Researcher: The target is a FeoA family protein from Spirochaetaceae, possibly just one domain of it. Its sequence is: MCTLDRLSAGCRGVIDSLQGGNGFISRVSAIGFTPDTVVTMVSRRGRGPVLVWLRDSEVALGRGEAAKITVREVL

The binder is a nanobody, numbered sequentially along its chain, and starts as: QVQLVESGGGLVQAGGSLRLSCAASGSTLNIYIMGWYRQAPGKQREVVATSDYDGVTIYADSVKGRFTISRDNDKNTVDLQMNNLKPEDTADYYCRAYQLRSDYDLDDYWGQGTQVTVSS

Here is the predicted structure of the unmutated complex.
Amino acid sequence: MCTLDRLSAGCRGVIDSLQGGNGFISRVSAIGFTPDTVVTMVSRRGRGPVLVWLRDSEVALGRGEAAKITVREVL
Amino acid sequence: QVQLVESGGGLVQAGGSLRLSCAASGSTLNIYIMGWYRQAPGKQREVVATSDYDGVTIYADSVKGRFTISRDNDKNTVDLQMNNLKPEDTADYYCRAYQLRSDYDLDDYWGQGTQVTVSS
Repeated sequence: MCTLDRLSAGCRGVIDSLQGGNGFISRVSAIGFTPDTVVTMVSRRGRGPVLVWLRDSEVALGRGEAAKITVREVL
Repeated sequence: QVQLVESGGGLVQAGGSLRLSCAASGSTLNIYIMGWYRQAPGKQREVVATSDYDGVTIYADSVKGRFTISRDNDKNTVDLQMNNLKPEDTADYYCRAYQLRSDYDLDDYWGQGTQVTVSS
């Protein structure tokens, strides 16, 4: 278990839970960040946003936003 | 602003190899996340391989072990070496350059594509 921002580049995670206010949760859920969805970390560099694969799409998230999404790492 | 031009596609027998190249102009590739994508007739475009700023590479499961993405910052190119090709690799292959500028502000550029046909 880790937050999405800490998932190593190249690794996959399964979304476990979302934390934060209702506005944040509604918005990222509409993009596809929902429980049991697989996400792959593409790039996390410096203090800038992260890029992830979410199904067949690429999504950029702020580092603070990614820290509110808990994932189960896939071996 | 950034232009990407793919080359190296063609017809090849199953088990053969091809090397695709993507030449960039208008900016250096070292500030972009680079990727190769493909689209077979009647199917959705799918990601094949990506290479981030630090050279971390990710491959689709269907190509892992057979394809290799690589960058050449001196030539300003990104290549896809495709080995042990199969008929199911037949598709248009596209190069993409992706830059994260801020949380929600990004550059996204695509090449025109190059056709790969693998005959059995």

Where does it sit?

Modeller: Against several strands and adjoining loops, around target V42, L51, W53 and E58. All structures and binding verdicts here are computed, and none has been checked by experiment.

Researcher: One mutant changes the binder's D to N at position 52 and I to N at 58, both in CDR2, and R to K at 96 in CDR3. D52 grazes the target, I58 lies against target G10, T40, V42 and W53, and R96 forms a salt bridge with target E58. This would impair recognition. True?

Modeller: True, predicted recognition is impaired, and no reliable pose emerges. Losing hydrophobic contact or the salt bridge could be responsible, but the changes can't be separated. The starting design remains the current lead.

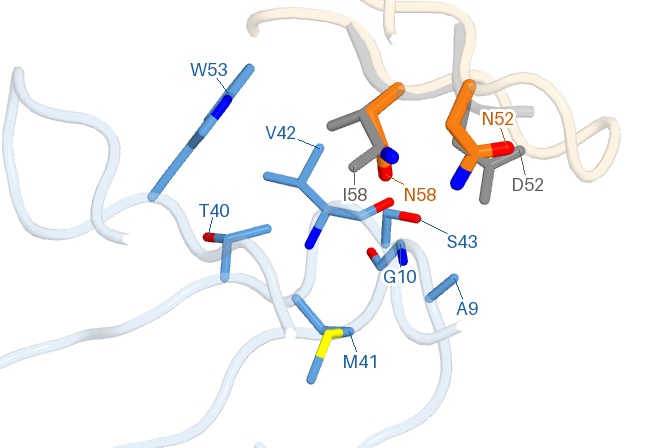
I58N and D52N overlaid on the starting pose near target V42 and W53, with old side chains gray, new ones orange and target residues blue. Each close-up shows one of several predicted models, with close polar atoms joined by dashes; the text counts only contacts that most of the models share.

Researcher: Take D to S at 52 with L to W at 100, where the CDR3 leucine touches target P49, V50 and L51. Is that bad news for binding?

Modeller: No, the prediction is good news, and this becomes the current lead. The pose shifts: S52 touches target V42 and hydrogen-bonds to its backbone, while W100 meets target P49 and A60. A small hydroxyl and a broad ring plausibly suit these spots, though either could carry the gain.

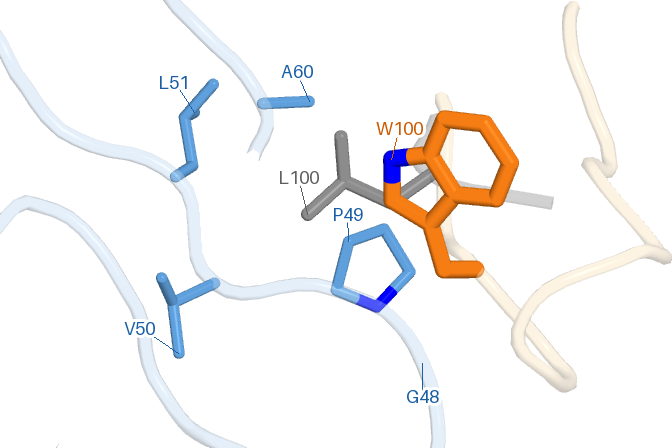
L100W beside target P49, L51 and A60.

Researcher: Would I to P at 58 disrupt binding? The isoleucine now touches target T40 and W53.

Modeller: No, it enhances predicted binding and is carried forward. P58 keeps the W53 contact, and the binder's R96 regains its salt bridge with target E58. Proline's compact ring may sit well against tryptophan.

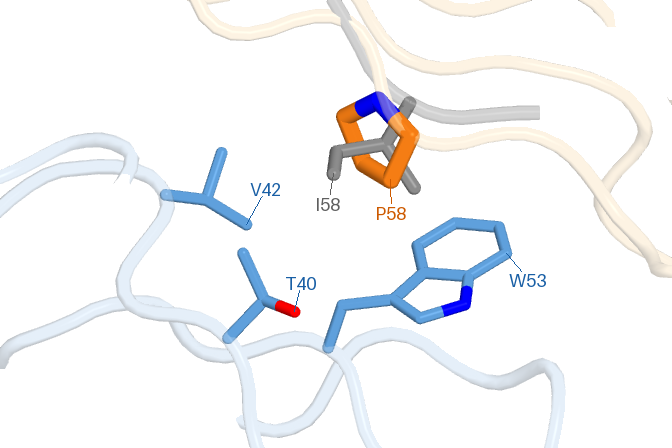
I58P near target T40, V42 and W53.

Researcher: Which way would Y to R at 59 plus Y to F at 98 move binding? Y59 in CDR2 brushes target W53 and D56; Y98 in CDR3 touches target L51 and hydrogen-bonds to E58.

Modeller: In the prediction it stays put, so the current lead stands. R59 remains peripheral, and F98 keeps L51 without the hydrogen bond. Both changes could be neutral, or they could cancel.

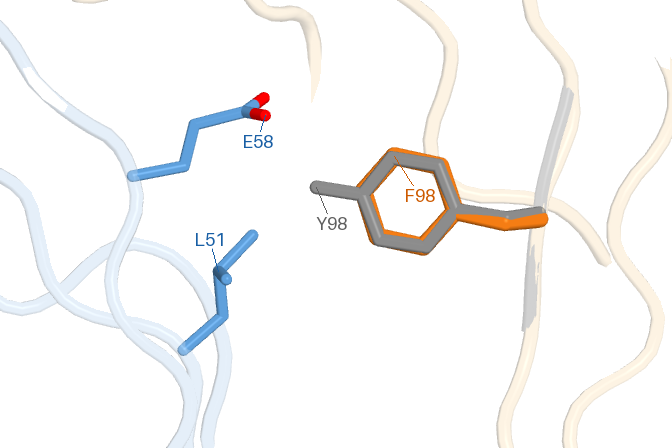
Y98F beside target L51 and E58.

Researcher: Consider D to Y at 54 in CDR2 and D to S at 103 in CDR3. D54 touches target A9, and D103 skims the target's R47 to P49 loop. Recognition would suffer. True?

Modeller: True, it is predicted to suffer greatly, and both are dropped. These positions keep much the same contacts. Removing negative charges near target R45 and R47 may explain it.

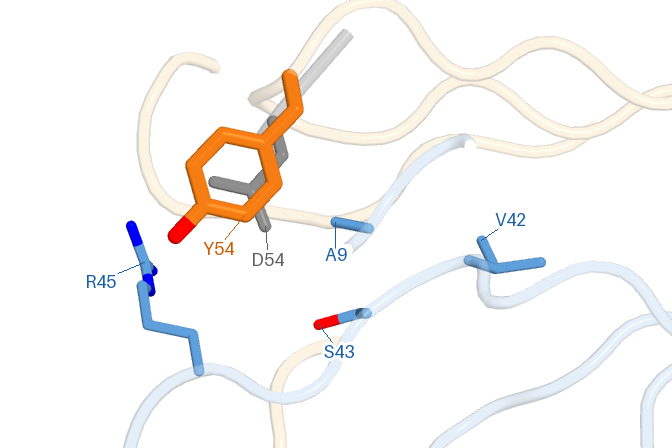
D54Y near target A9 and R45.

Researcher: Is it bad news to combine I to L at 33, D to N at 54 and S to N at 102? I33 in CDR1 touches target L51, D54 touches A9, and S102 in CDR3 grazes G48 and P49.

Modeller: Yes, predicted binding falls, so none is kept. L33 still meets L51, N102 stays marginal, and N54 eases away from A9. Position 54 again loses its charge, a possible but unproven cause.

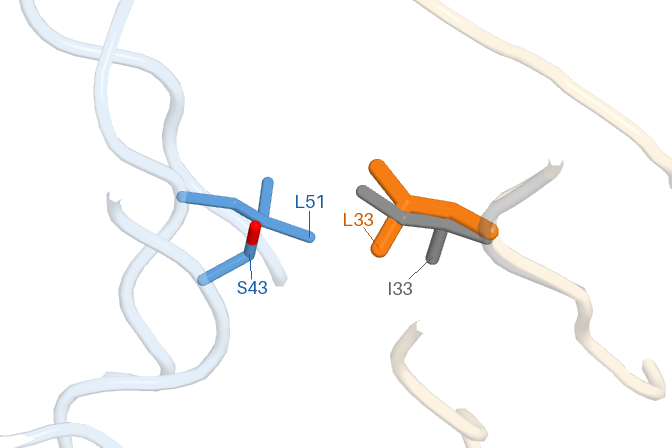
I33L beside target S43 and L51.

Researcher: Would I to V at 33 alone, trimming the side chain against target L51, disrupt binding?

Modeller: No, modelled binding looks undisturbed, and the current lead keeps isoleucine. Valine still reaches L51, so the extra carbon seems dispensable.

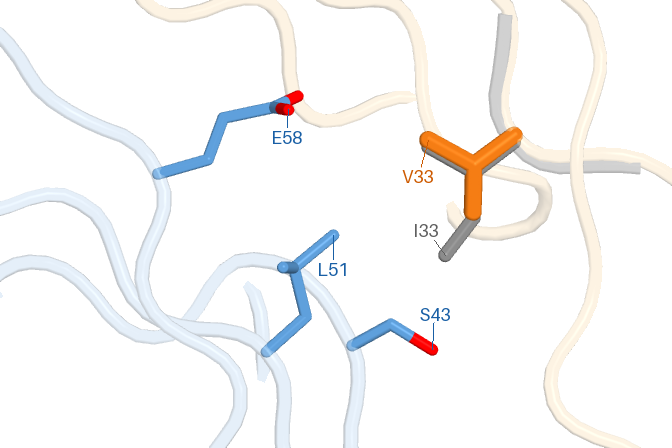
I33V near target S43, L51 and E58.

Researcher: In what direction would Y to K at 98 move binding, given tyrosine's contacts with target L51 and E58?

Modeller: Neither way, by prediction, so it isn't adopted. K98 gives up L51 and forms a salt bridge with E58, while the binder's R96 loses its own. That looks like an even trade.

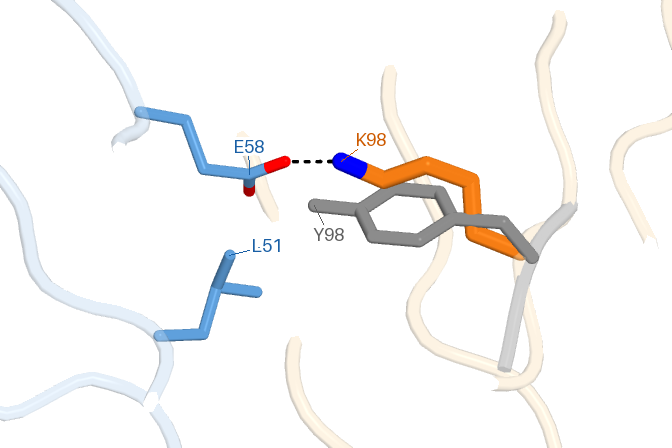
Y98K beside target L51 and E58.

Researcher: Y to G at 98, removing that same side chain altogether, would impair recognition. True?

Modeller: True, and severely in the model, so tyrosine stays. G98 makes no lasting contact, and binder V47 loses touch with target E58. Glycine probably leaves a gap and loosens the loop.

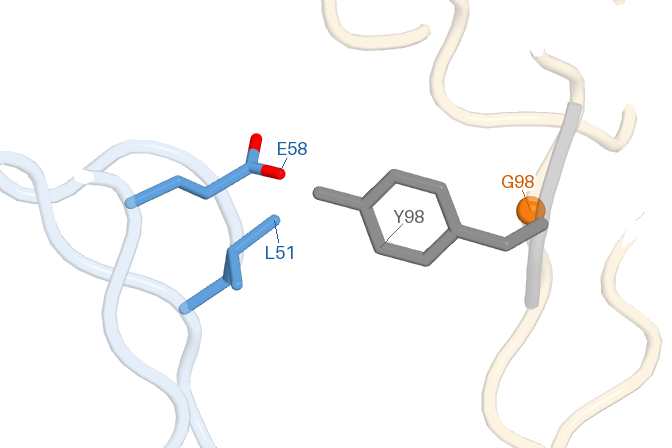
Y98G near target L51 and E58.

Researcher: Is S to R at 52 bad news? The serine hydrogen-bonds to the backbone of target V42.

Modeller: Yes, very bad news for predicted binding, and it is discarded. The model finds no dependable pose. Arginine is probably too large here, and brings positive charge toward target R44 and R45.

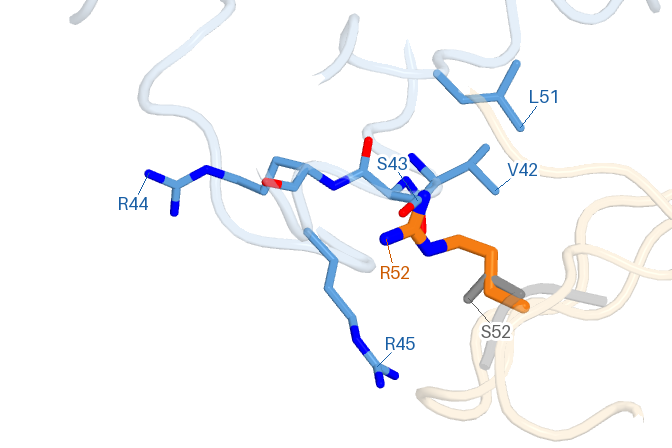
S52R overlaid on the current lead's pose near target V42, R44 and R45.

Researcher: Would R to K at 96 by itself disrupt binding? The arginine pairs with target E58.

Modeller: Yes, computed binding is disrupted, so arginine stays. K96 holds no stable target contact. Charge alone seems insufficient; arginine's reach and forked tip likely matter.

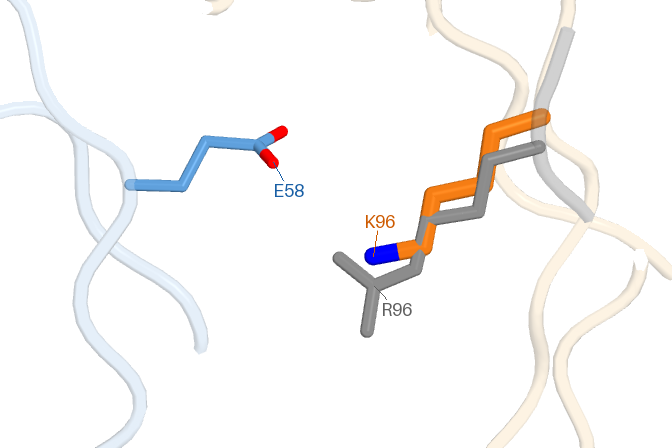
R96K near target E58.

Researcher: Where would Y to F at 98 alone move binding? It removes the hydroxyl bonded to target E58 from the ring touching L51.

Modeller: Upward, in the prediction, giving a new current lead. F98 keeps L51, and the binder's framework Y37 now rests against E58. The hydroxyl appears unnecessary, and Y59R may have masked this benefit earlier.

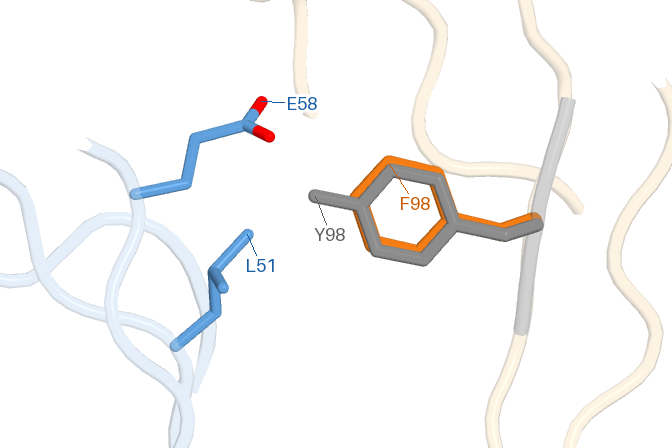
Y98F beside target L51 and E58.

Researcher: P to R at 58, replacing the ring against target W53, would impair recognition. True?

Modeller: True, predicted recognition drops sharply, with no trustworthy pose, and proline stays. A long, charged side chain probably can't fit where that compact ring sits.

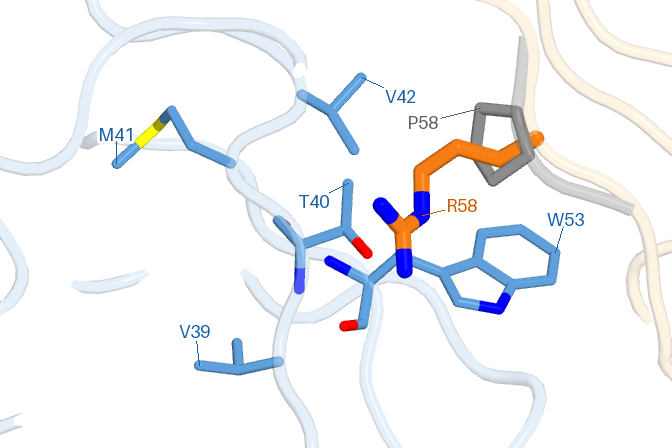
P58R overlaid on the current lead's pose near target V42 and W53.

Researcher: Is I to V at 33 with Y to S at 59 bad news? I33 touches target L51, while Y59 only skirts W53 and D56.

Modeller: Yes, expected binding declines, and the pair is set aside. Both positions keep their contacts, which leaves the loss unexplained. Since valine was tolerated in an earlier lead, Y59S is the likelier cause.

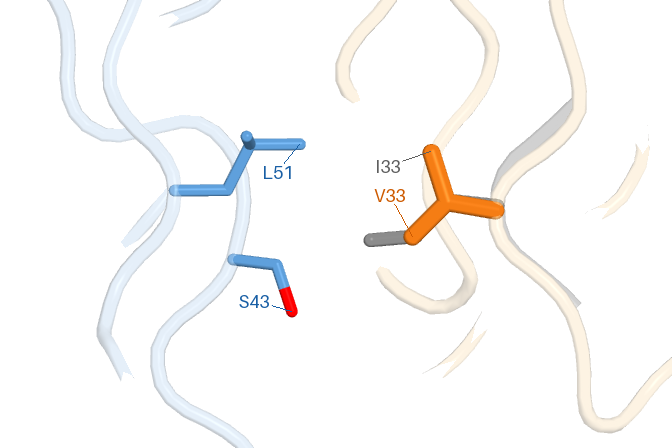
I33V beside target S43 and L51.

Researcher: Would L to F at 29, V to I at 56 and F to Y at 98 disrupt binding? L29 in CDR1 is off the interface, V56 in CDR2 touches target A9, G10 and V42, and F98 touches L51.

Modeller: Yes, predicted binding is badly disrupted, and the current lead holds. F29 stays clear of the target, I56 keeps the same neighbours, and Y98 restores the bond to E58. Reverting 98 undoes a gain and isoleucine may crowd its spot, but the contacts don't show why the fall is so large.

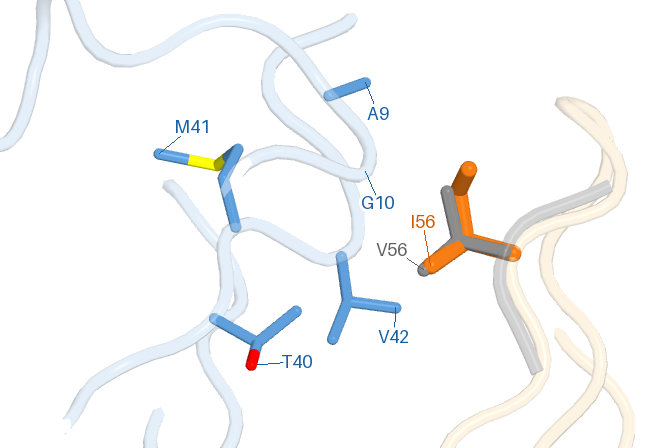
V56I against target A9, G10 and V42.

Researcher: Which way does binding go with Y to G at 32 and V to I at 56? Y32 in CDR1 has no lasting target contact; V56 sits against A9, G10 and V42.

Modeller: Steeply downward, as modelled, so neither is kept. I56 retains those contacts and G32 brushes target S43, but binder S52 loses its backbone hydrogen bond, and Y37 and V47 lose contact with target E58. V56I features in both large losses, suggesting limited room, though glycine could also unsettle CDR1.

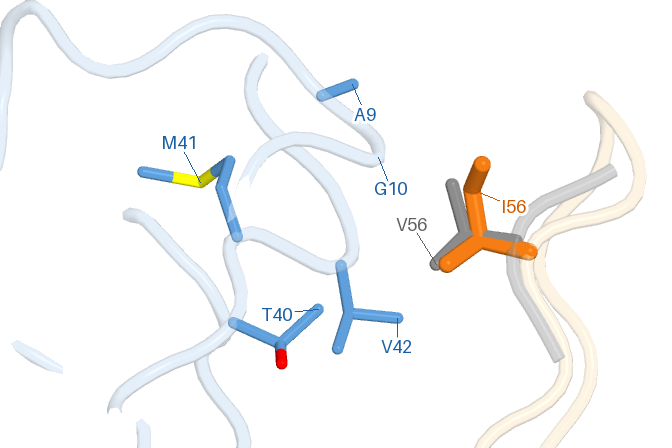
V56I near target A9, G10 and V42.

Researcher: Take Y to E at 53 in CDR2, with R to S at 101 and D to E at 103 in CDR3. Y53 leans on target R45, R101 grazes R47, and D103 grazes G48 and P49. This would impair recognition. True?

Modeller: Not true; predicted recognition improves, and all three enter the current lead. E53 keeps R45 and hydrogen-bonds to target S43, S101 has no stable contact, and E103 stays marginal. A more negative binder plausibly suits this arginine-rich stretch, though no single change can be credited.

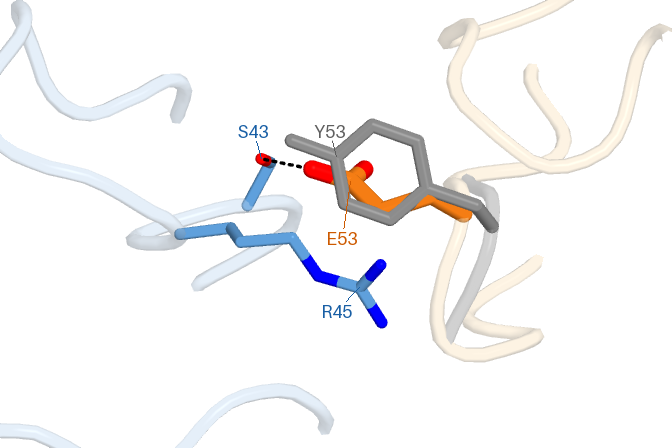
Y53E beside target S43 and R45.

Researcher: Is W to R at 100 bad news? The tryptophan now covers target P49, L51 and A60.

Modeller: Yes, predicted binding falls a long way, so tryptophan stays. R100 retains only P49, and its charged tip likely suits this nonpolar patch poorly.

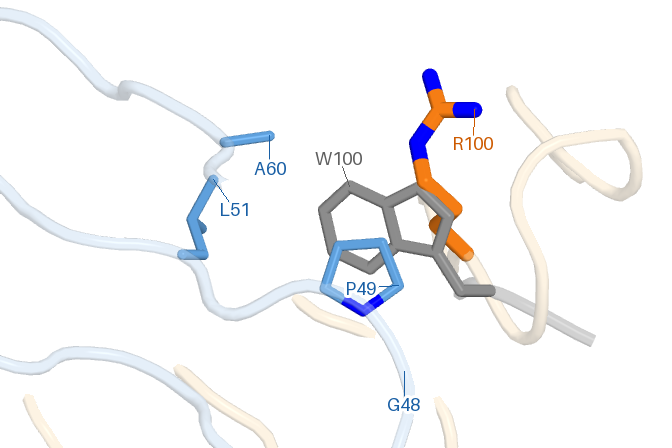
W100R near target P49, L51 and A60.

Researcher: Which design comes out best, and what does this target want?

Modeller: The one carrying D52S, Y53E, I58P, Y98F, L100W, R101S and D103E, predicted to bind far better than the start, with a confidently modelled interface. Its sequence is: QVQLVESGGGLVQAGGSLRLSCAASGSTLNIYIMGWYRQAPGKQREVVATSSEDGVTPYADSVKGRFTISRDNDKNTVDLQMNNLKPEDTADYYCRAFQWSSEYDLDDYWGQGTQVTVSS

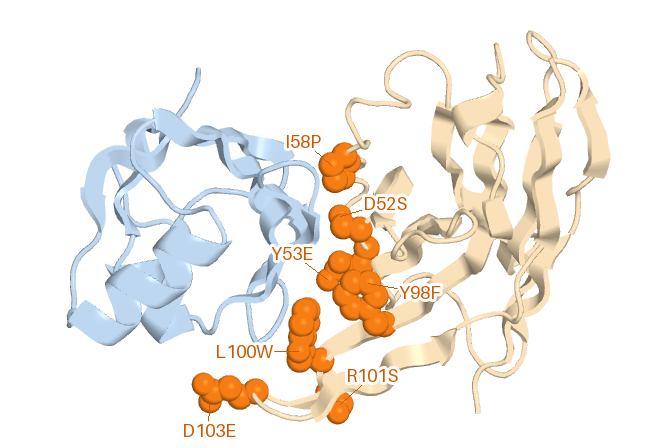
The final complex, with the target pale blue, the binder pale orange and side chains that differ from the start as orange spheres.

Modeller: The predictions favor nonpolar cover for target P49, L51 and A60, supplied by binder W100, F98 and isoleucine or valine at 33. Along target V42 and W53 they favor compact side chains: S52 bonding to the backbone, V56 and P58. Target E58 is best met by binder R96, supported by hydrogen bonds from Y37 and T50. Acidic residues at 53 and 54 appear to suit target R45, although that evidence comes from combined changes.

They argue against arginine at 52, 58 or 100, lysine at 96 and glycine at 98, and more tentatively against enlarging V56, replacing Y59 or removing the charge at 54.